# Nanobody variants against a bacterial DNA-binding protein

An arginine on one of the target's helices was the most distinctive residue of this site, offering both a positive charge and a long side chain to pack against. The target was a bacterial DNA-binding protein, possibly a single domain of it, and the binder was a 124-residue nanobody. All structures came from modelling, and the effects on binding were computed from them rather than measured.

Target sequence: MADDHAEIEKTFNEAVNMAPAELEKFLDTDDSKRVGWKGEDGDGKGESVGHASGRRIVEIKRTKKADRSDDDYKHMKKVVSYVHRHLAQGGPAKDVEHSDWRYSLMNWGHDPLK

Starting nanobody: QVQLQESGGGLVQAGGSLRLSCTTSGFIDRRSALSWFRQAPGEEREFVGAIFPSTGYTDYADSVKGRFTISRDNAKNTFYLQMNSLKTEDTAVYYCAKLRLRRIGGSWYLKSYWGQGTQVTVSS

Modelled complex:
């Protein structure tokens, strides 16, 4: 319960290494909007799952811990899982700085170059 | 130099269990993930799971969740993949790997280090 939330917060804060303003700025870039799986949400907007997650992360980071909902904690766990999975799976061998791998991770609040 | 070596592969009946080992040398970074991958003939290499030793965090592909567990030997640089409830579709060559982000001459590179692989064959 409360101990679970504390662990989720710890791992989320370790995984999300971009500040909210920094992430918001990245989410406005063409690279952020171009990468990621669009899913089958059906609304026709074409926003990737990762880009939507980034906006959600900004909201969570700006929410006082006492005010975070169960849905917030569910998303925080998903963020931790995504970041670890994609760090472990790897990306391109060269030009990592300008890679879709890096940009996808950044949508989830993690810059692997930091 | 980083070196990785898998062992423990073999032939096992469906429903059985097998434990693979990955021994590492030359590079001991507790913050680096150790990952397991597998490749069946004619297929692309598939992520199986990973452990981040610094935090103990583990992650698994959906196809193996609940059946496979990654752990480490505290006394040595050995990582294990415990495979339970094996299915014929788990038949593959299993690899352990490490990925390391390097900055060389102002550019960023992702270097990968792989073992030679160990064959797992699951018979019906």
């Amino acid at each position: 319960m409360a101990d679970d939330h504390a662990e989720i917060e710890k791992t989320f804060n370790e995984a999300v290494n971009m500040a909210p303003a920094e992430l918001e700025k990245f989410l406005d870039t063409d690279d952020s909007k171009r990468v990621g799986w669009k899913g089958e949400d059906g609304d026709g907007k074409g926003e990737s799952v990762g880009h939507a997650s980034g906006r959600r992360i900004v909201e969570i980071k700006r929410t006082k811990k006492a005010d975070r909902s169960d849905d917030d904690y569910k998303h925080m766990k998903k963020v931790v899982s995504y970041v670890h999975r994609h760090l472990a799976q790897g990306g391109p061998a060269k030009d990592v700085e300008h890679s879709d791998w890096r940009y996808s991770l950044m949508n989830w609040g993690h810059d692997p170059l930091k | 130099q980083v070196q990785l070596q898998e062992s423990g592969g073999g032939l096992v009946q469906a429903g059985g269990s097998l434990r693979l080992s990955c021994t590492t040398s030359g590079f001991i970074d507790r913050r680096s993930a150790l990952s397991w991958f597998r490749q069946a003939p004619g297929e692309e290499r598939e992520f199986v799971g990973a452990i981040f030793p610094s935090t103990g965090y583990t992650d698994y592909a959906d196809s193996v969740k609940g059946r496979f567990t990654i752990s480490r030997d505290n006394a040595k640089n050995t990582f294990y993949l415990q495979m339970n409830s094996l299915k014929t579709e788990d038949t593959a060559v299993y690899y352990c790997a490490k990925l390391r982000l390097r900055r060389i001459g102002g550019s960023w590179y992702l270097k990968s280090y792989w073992g030679q692989g160990t064959q797992v064959t699951v018979s019906s």

Numbering runs sequentially along each chain and follows no antibody scheme. In the starting design, which served as the first lead, that arginine, target R85, formed a salt bridge with binder D59. The binder's A33 (CDR1), F47 (framework), F52 and Y57 (both CDR2) covered the helical surface from target V80 to Q89. In CDR3, binder L101, W108, Y109 and L110 met the target's loops. Both chains have a residue 101, and the target's is a tryptophan.

## L101Y

The L101Y mutant ranked lower than the starting design. The CDR3 leucine had rested against target V96 and L113, whereas the tyrosine version gave no reliable pose. A larger ring with a polar tip may have fitted this nonpolar patch poorly.

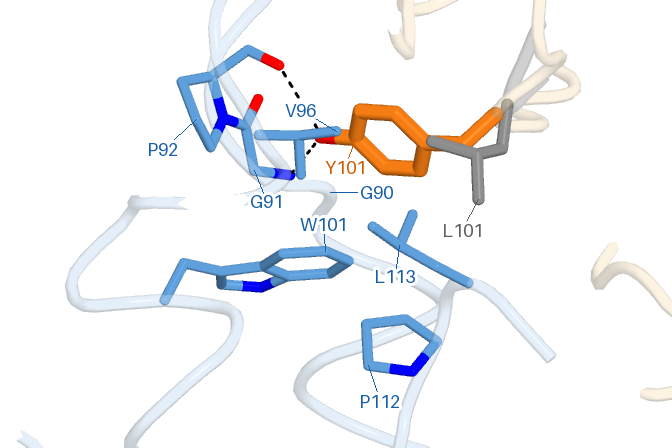
Binder L101Y is shown with the old side chain in gray, the new one in orange and target residues, including V96, W101, P112 and L113, in blue. Only one of the repeated predictions is pictured each time, with dashes for its possible hydrogen bonds; some don't hold up in repeat predictions, and the text doesn't count them.

## F52Q

With F52Q, predicted affinity was lower. In CDR2, F52 had lain against target H84, L87 and A88. The mutant could not be placed confidently, but a flexible amide would plausibly cover that helical surface less well than a flat, hydrophobic ring.

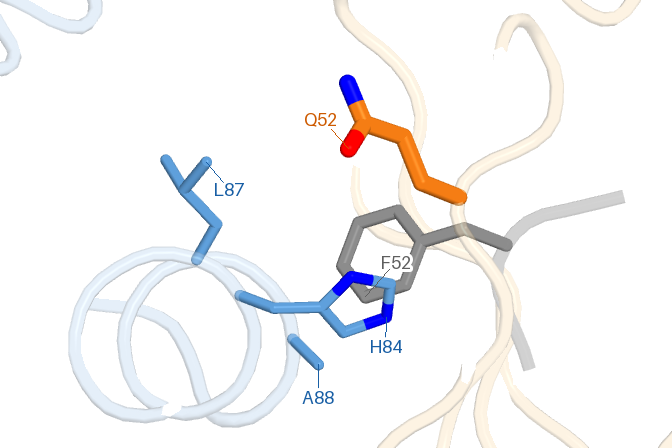
Binder F52Q appears beside target H84, L87 and A88.

## F52H

F52H made a poorer predicted binder than the current lead, and its pose was uncertain. Histidine kept a flat ring, though a smaller and more polar one, which suggested that ring shape alone was not enough beside target L87 and A88.

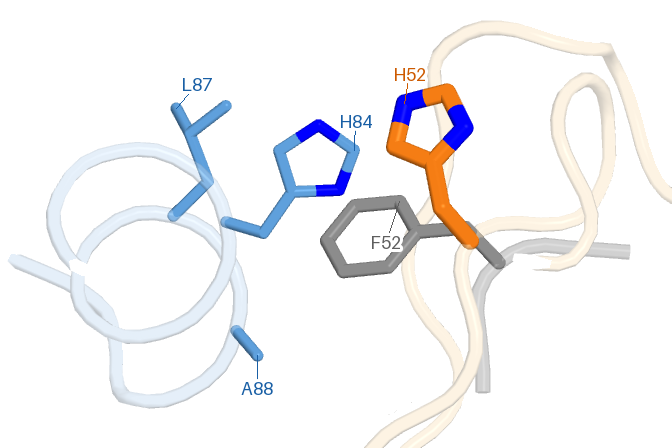
Target H84, L87 and A88 are drawn around binder F52H.

## F52V

The F52V mutant ranked far lower, with no dependable model of the complex. Valine is hydrophobic but short and branched at the beta carbon, so it probably could not span target H84, L87 and A88 as phenylalanine had.

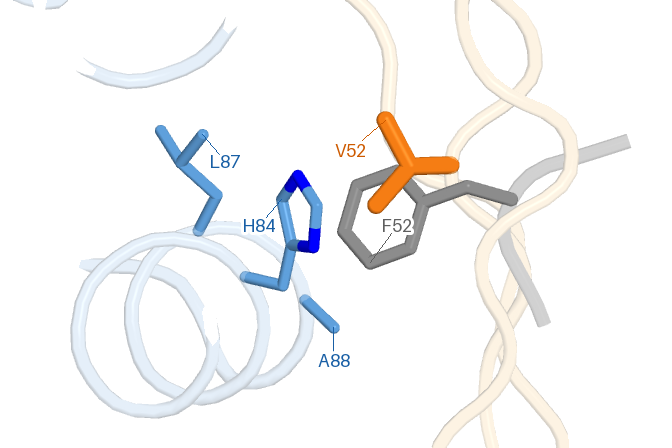
This close-up shows binder F52V with target H84, L87 and A88.

## Y57I

Predicted affinity was much lower for Y57I. The CDR2 tyrosine had packed against target V80 and H84, a helical turn apart. No trustworthy pose emerged with isoleucine, which may have lacked the reach and flat face to bridge them.

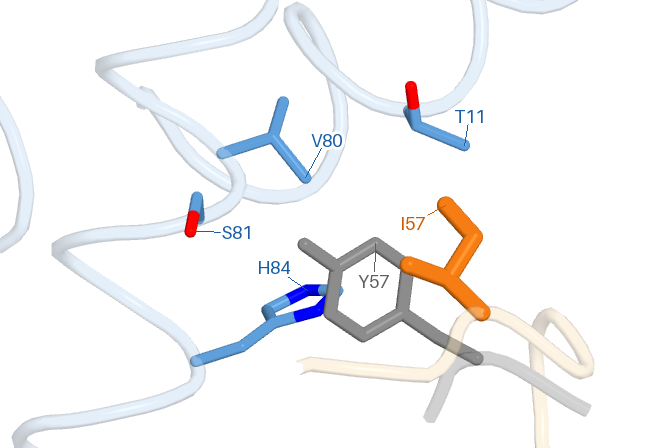
Binder Y57I is shown near target T11, V80, S81 and H84.

## L110F

L110F ranked about level with the current lead and was not kept. Like leucine, phenylalanine at this CDR3 position lay against target G90 and G91 and made a backbone hydrogen bond with A93. It also reached target W101, while binder L101 picked up target P112. The site evidently had room for a ring, but the added contacts brought no predicted gain.

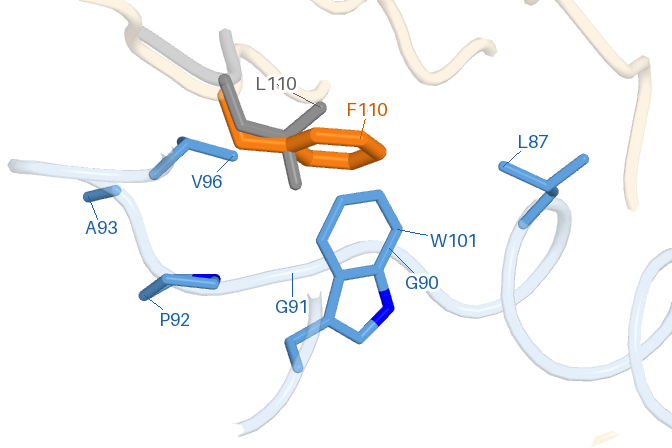
Binder L110F appears among target residues including G90, G91, A93 and W101.

## L101D

L101D was a far poorer predicted binder and had no settled pose. In place of leucine's contact with target V96 and L113, aspartate would have brought a charge to a nonpolar surface, probably shedding water with little in return.

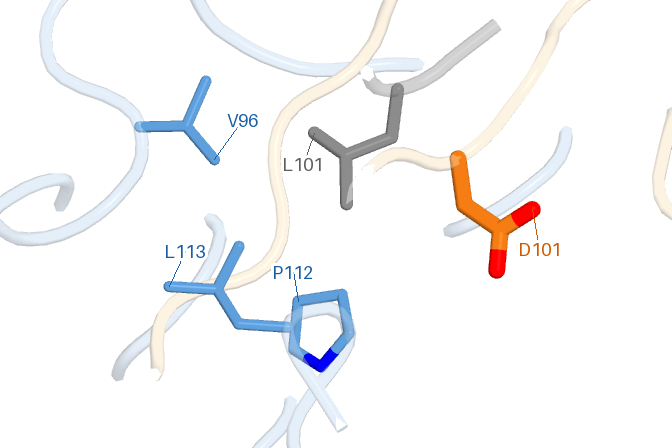
Binder L101D is overlaid on the earlier design's pose, beside target V96, P112 and L113.

## S35W/F52I

The double mutant S35W/F52I ranked far lower and could not be positioned reliably. Binder S35 in CDR1 had only grazed target A88, while F52 had covered H84, L87 and A88. Crowding by tryptophan or loss of the phenyl ring could each have contributed.

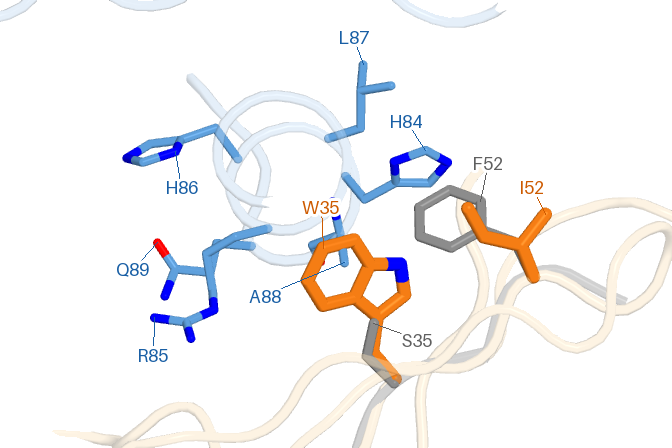
Binder S35W/F52I is superimposed on the earlier design's pose, along target H84 through Q89.

## F52I

On its own, F52I also gave much lower predicted affinity and an uncertain pose. It was therefore enough to cause a large drop without S35W, whose effect remained unknown. As with valine, a beta-branched side chain seemed a poor substitute for the ring against the target helix.

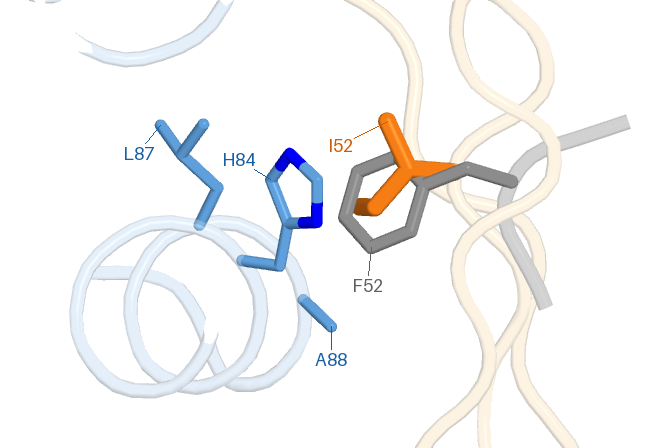
Binder F52I is drawn with target H84, L87 and A88.

## L110V

L110V ranked below the current lead. Leucine had lain over target G90 and G91, with its backbone bonded to A93. Glycines leave the main chain exposed for close packing, and valine may have been too short to use it, although the mutant's pose was too uncertain to tell.

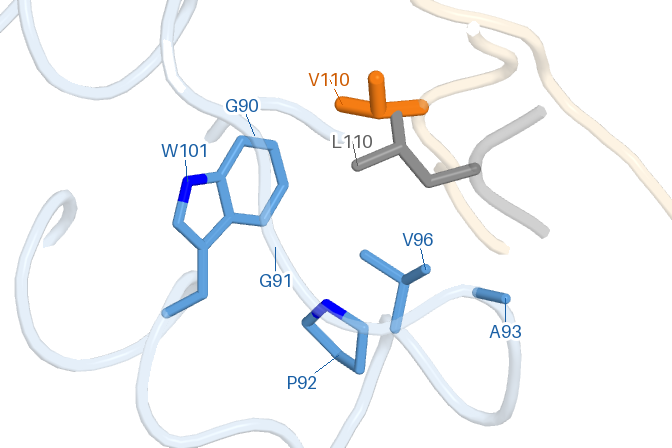
Binder L110V is laid onto the earlier design's pose, near target G90 through A93, V96 and W101.

## F52S

The F52S mutant was a poorer predicted binder, again without a reliable pose. Serine could hardly replace the ring's contact with target H84, L87 and A88, yet it cost less than valine or isoleucine. That pattern hinted that beta branching carried its own penalty here.

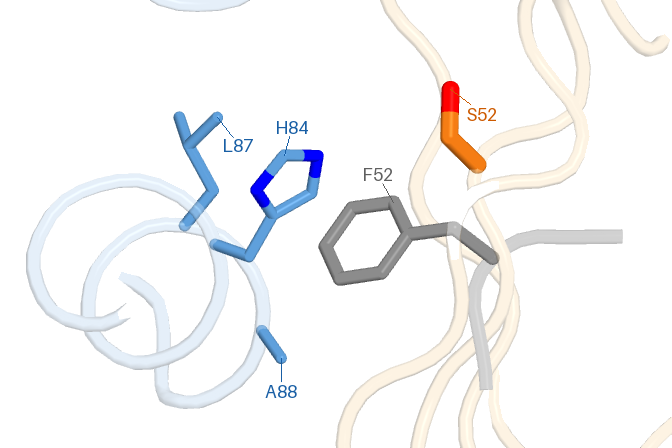
The view shows binder F52S next to target H84, L87 and A88.

## F52Q/Y57S

Predicted affinity was far lower with F52Q/Y57S. Both CDR2 rings that had met target H84 were gone, and no convincing complex was modelled. Since F52Q alone had cost less, losing the tyrosine against target V80 and H84 probably added to the damage.

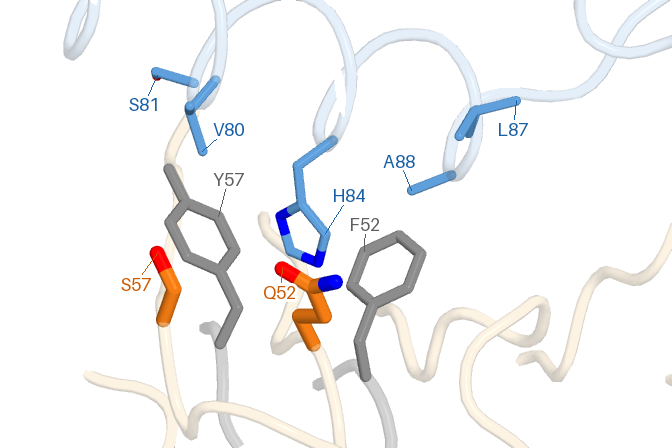
Binder F52Q/Y57S is shown with target V80, S81, H84, L87 and A88.

## L101I

L101I ranked far higher and became the current lead. Where leucine had touched target V96 and L113, isoleucine packed against target W101 and P112. The two side chains are isomers, so the gain probably came from shape: moving the branch seemed to suit the tryptophan and proline rings better.

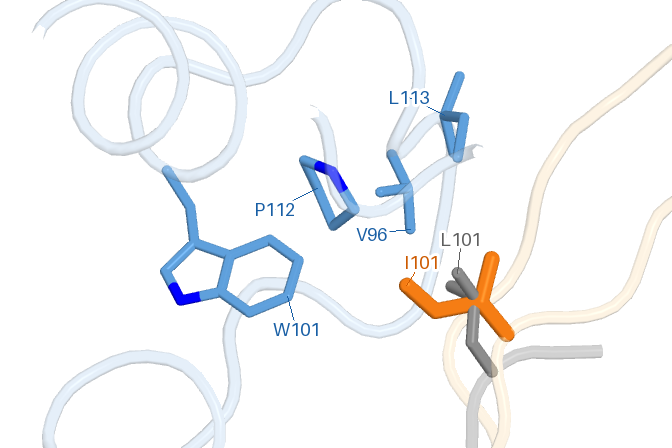
Binder L101I appears with target V96, W101, P112 and L113.

## T55S/I101Y

Against the new lead, T55S/I101Y was a much poorer predicted binder, with no dependable pose. Binder T55 in CDR2 had only brushed target E14, whereas I101 had sat against target W101 and P112. The earlier tyrosine result made I101Y the likelier cause, but T55S was never tested alone.

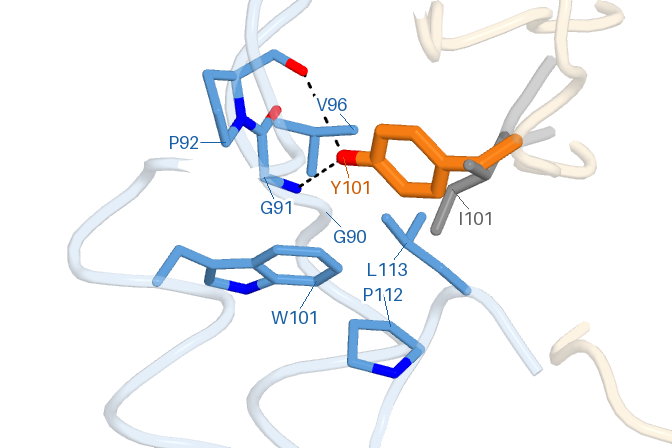
Binder I101Y is drawn among target residues including V96, W101, P112 and L113.

## Y57T/D59K

Y57T/D59K ranked far lower, and its placement was unresolved. The pair removed the binder's ring from target V80 and H84 and put a positive charge where D59 had paired with target R85. Lost packing and charge repulsion were both plausible, and their shares could not be separated.

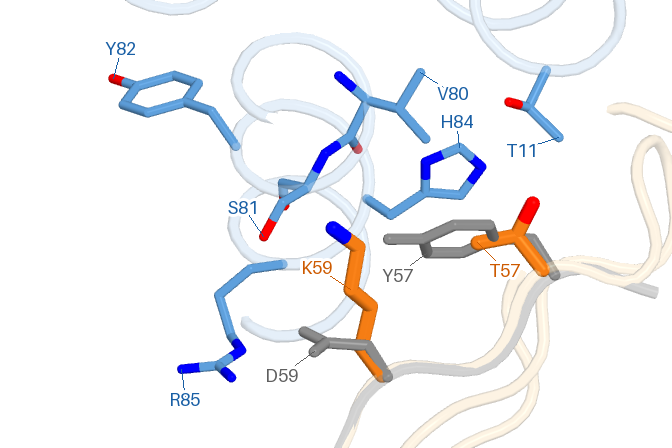
Binder Y57T/D59K is overlaid on the earlier design's pose, with target residues including T11, V80, H84 and R85.

## R31G/K111F

Predicted affinity was higher for R31G/K111F, and both mutations joined L101I in the current lead. Binder R31 in CDR1 had hydrogen-bonded to the backbone of target K114, but glycine made no lasting contact, nor did either residue at CDR3 position 111. Elsewhere, binder W108 gained packing with target V96, and binder L110 with target W101, while binder F52 and D59 stopped packing against target A88 and R85, respectively.

These contacts did not clearly explain the gain. Altered loop shape or reduced positive charge might have helped, and neither mutation could be credited alone.

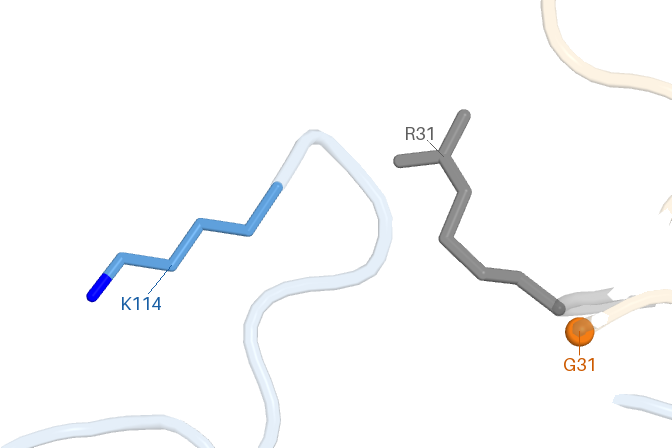
Binder R31G is shown beside target K114.

## L99I/I101W

The L99I/I101W mutant ranked far below the current lead and yielded no reliable complex. In CDR3, L99 had only skimmed target L87 through G90. Tryptophan may have been too bulky for isoleucine's place against target W101 and P112, consistent with the tyrosine results, though L99I could also have mattered.

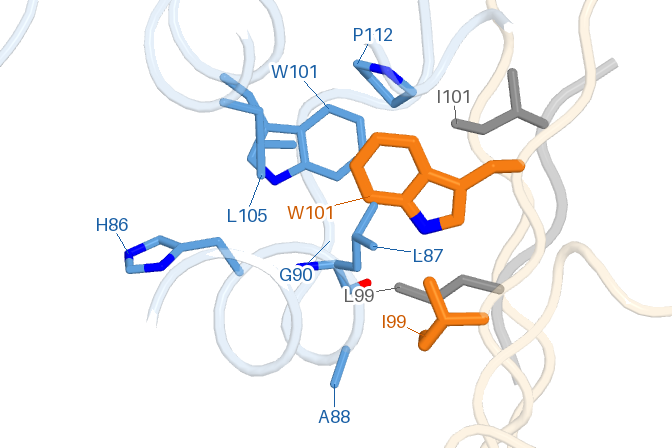
Binder L99I/I101W is set onto the earlier design's pose, near target residues including L87, A88, W101 and P112.

## A33I

A33I was a better predicted binder and was carried into the current lead. The CDR1 alanine had touched only target A88, while isoleucine reached L87 as well. That wider hydrophobic coverage apparently outweighed the loss of binder S35's hydrogen bond to the target A88 backbone, along with packing by binder F47 on target Q89 and binder W108 on target V96.

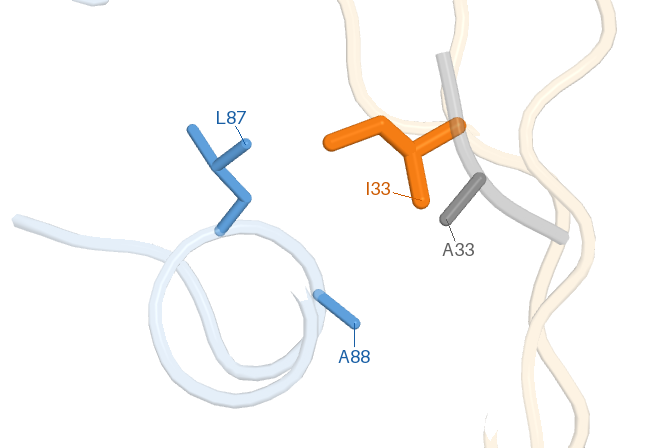
Binder A33I appears against target L87 and A88.

## L110V in the A33I lead

In this background, L110V ranked far lower and was dropped. Valine still touched target G91 and W101 and added G90 and V96, while binder F37 and D59 gained contacts with target Q89 and S81, respectively. However, the backbone hydrogen bond to target A93 disappeared, as did those from binder W108 to target D95 and V96. The main-chain pairing between CDR3 and the target loop seemed to matter more than the new contacts.

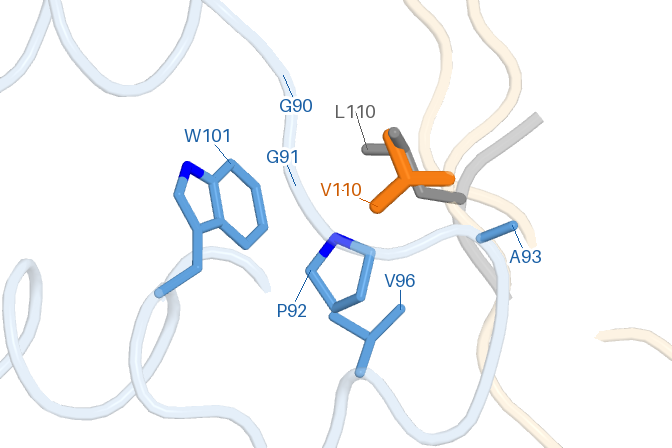
Binder L110V is drawn with target G90 through A93, V96 and W101.

## The final design and what this target wants

The best design overall was R31G/A33I/L101I/K111F, which ranked far higher than the start and had a confidently predicted interface.

Final nanobody: QVQLQESGGGLVQAGGSLRLSCTTSGFIDRGSILSWFRQAPGEEREFVGAIFPSTGYTDYADSVKGRFTISRDNAKNTFYLQMNSLKTEDTAVYYCAKLRIRRIGGSWYLFSYWGQGTQVTVSS

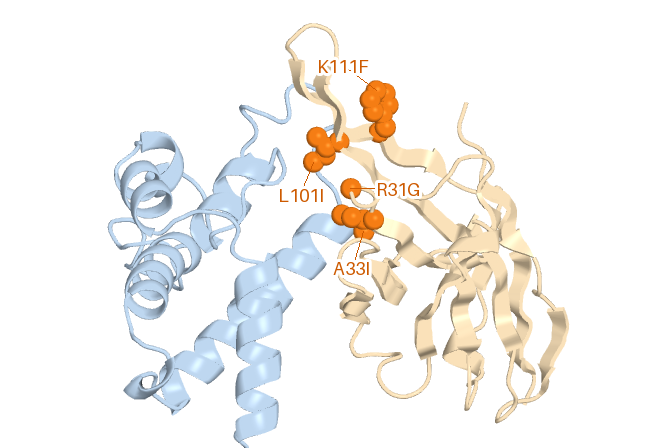
The whole final complex is shown with the target in pale blue, the binder in pale orange and the side chains that differ from the start as orange spheres.

Along the target helix, the predictions favored broad nonpolar coverage: binder F52 against target H84 and L87, binder Y57 against target V80, H84 and nearby T11, and isoleucine over alanine at binder position 33, against target L87 and A88. Target R85 was held by the binder's F47, Y60 backbone and acidic D59, although D59 was only changed in a double mutant.

At the target loops, they favored isoleucine at binder position 101, against target W101 and P112. Binder position 110 accepted leucine or, in the starting background, phenylalanine, both of which preserved CDR3's backbone pairing with target A93, D95 and V96. Binder G31 and F111 were favored as a pair, without steady contacts of their own.

The predictions argued against replacing the binder's rings at 52 and 57, especially with beta-branched residues, and against aspartate or large aromatics at 101, valine at 110 and, less certainly, a positive charge at 59. Hydrophobicity alone was a poor guide: isoleucine raised predicted affinity at 33 and 101 but sharply lowered it at 52 and 57.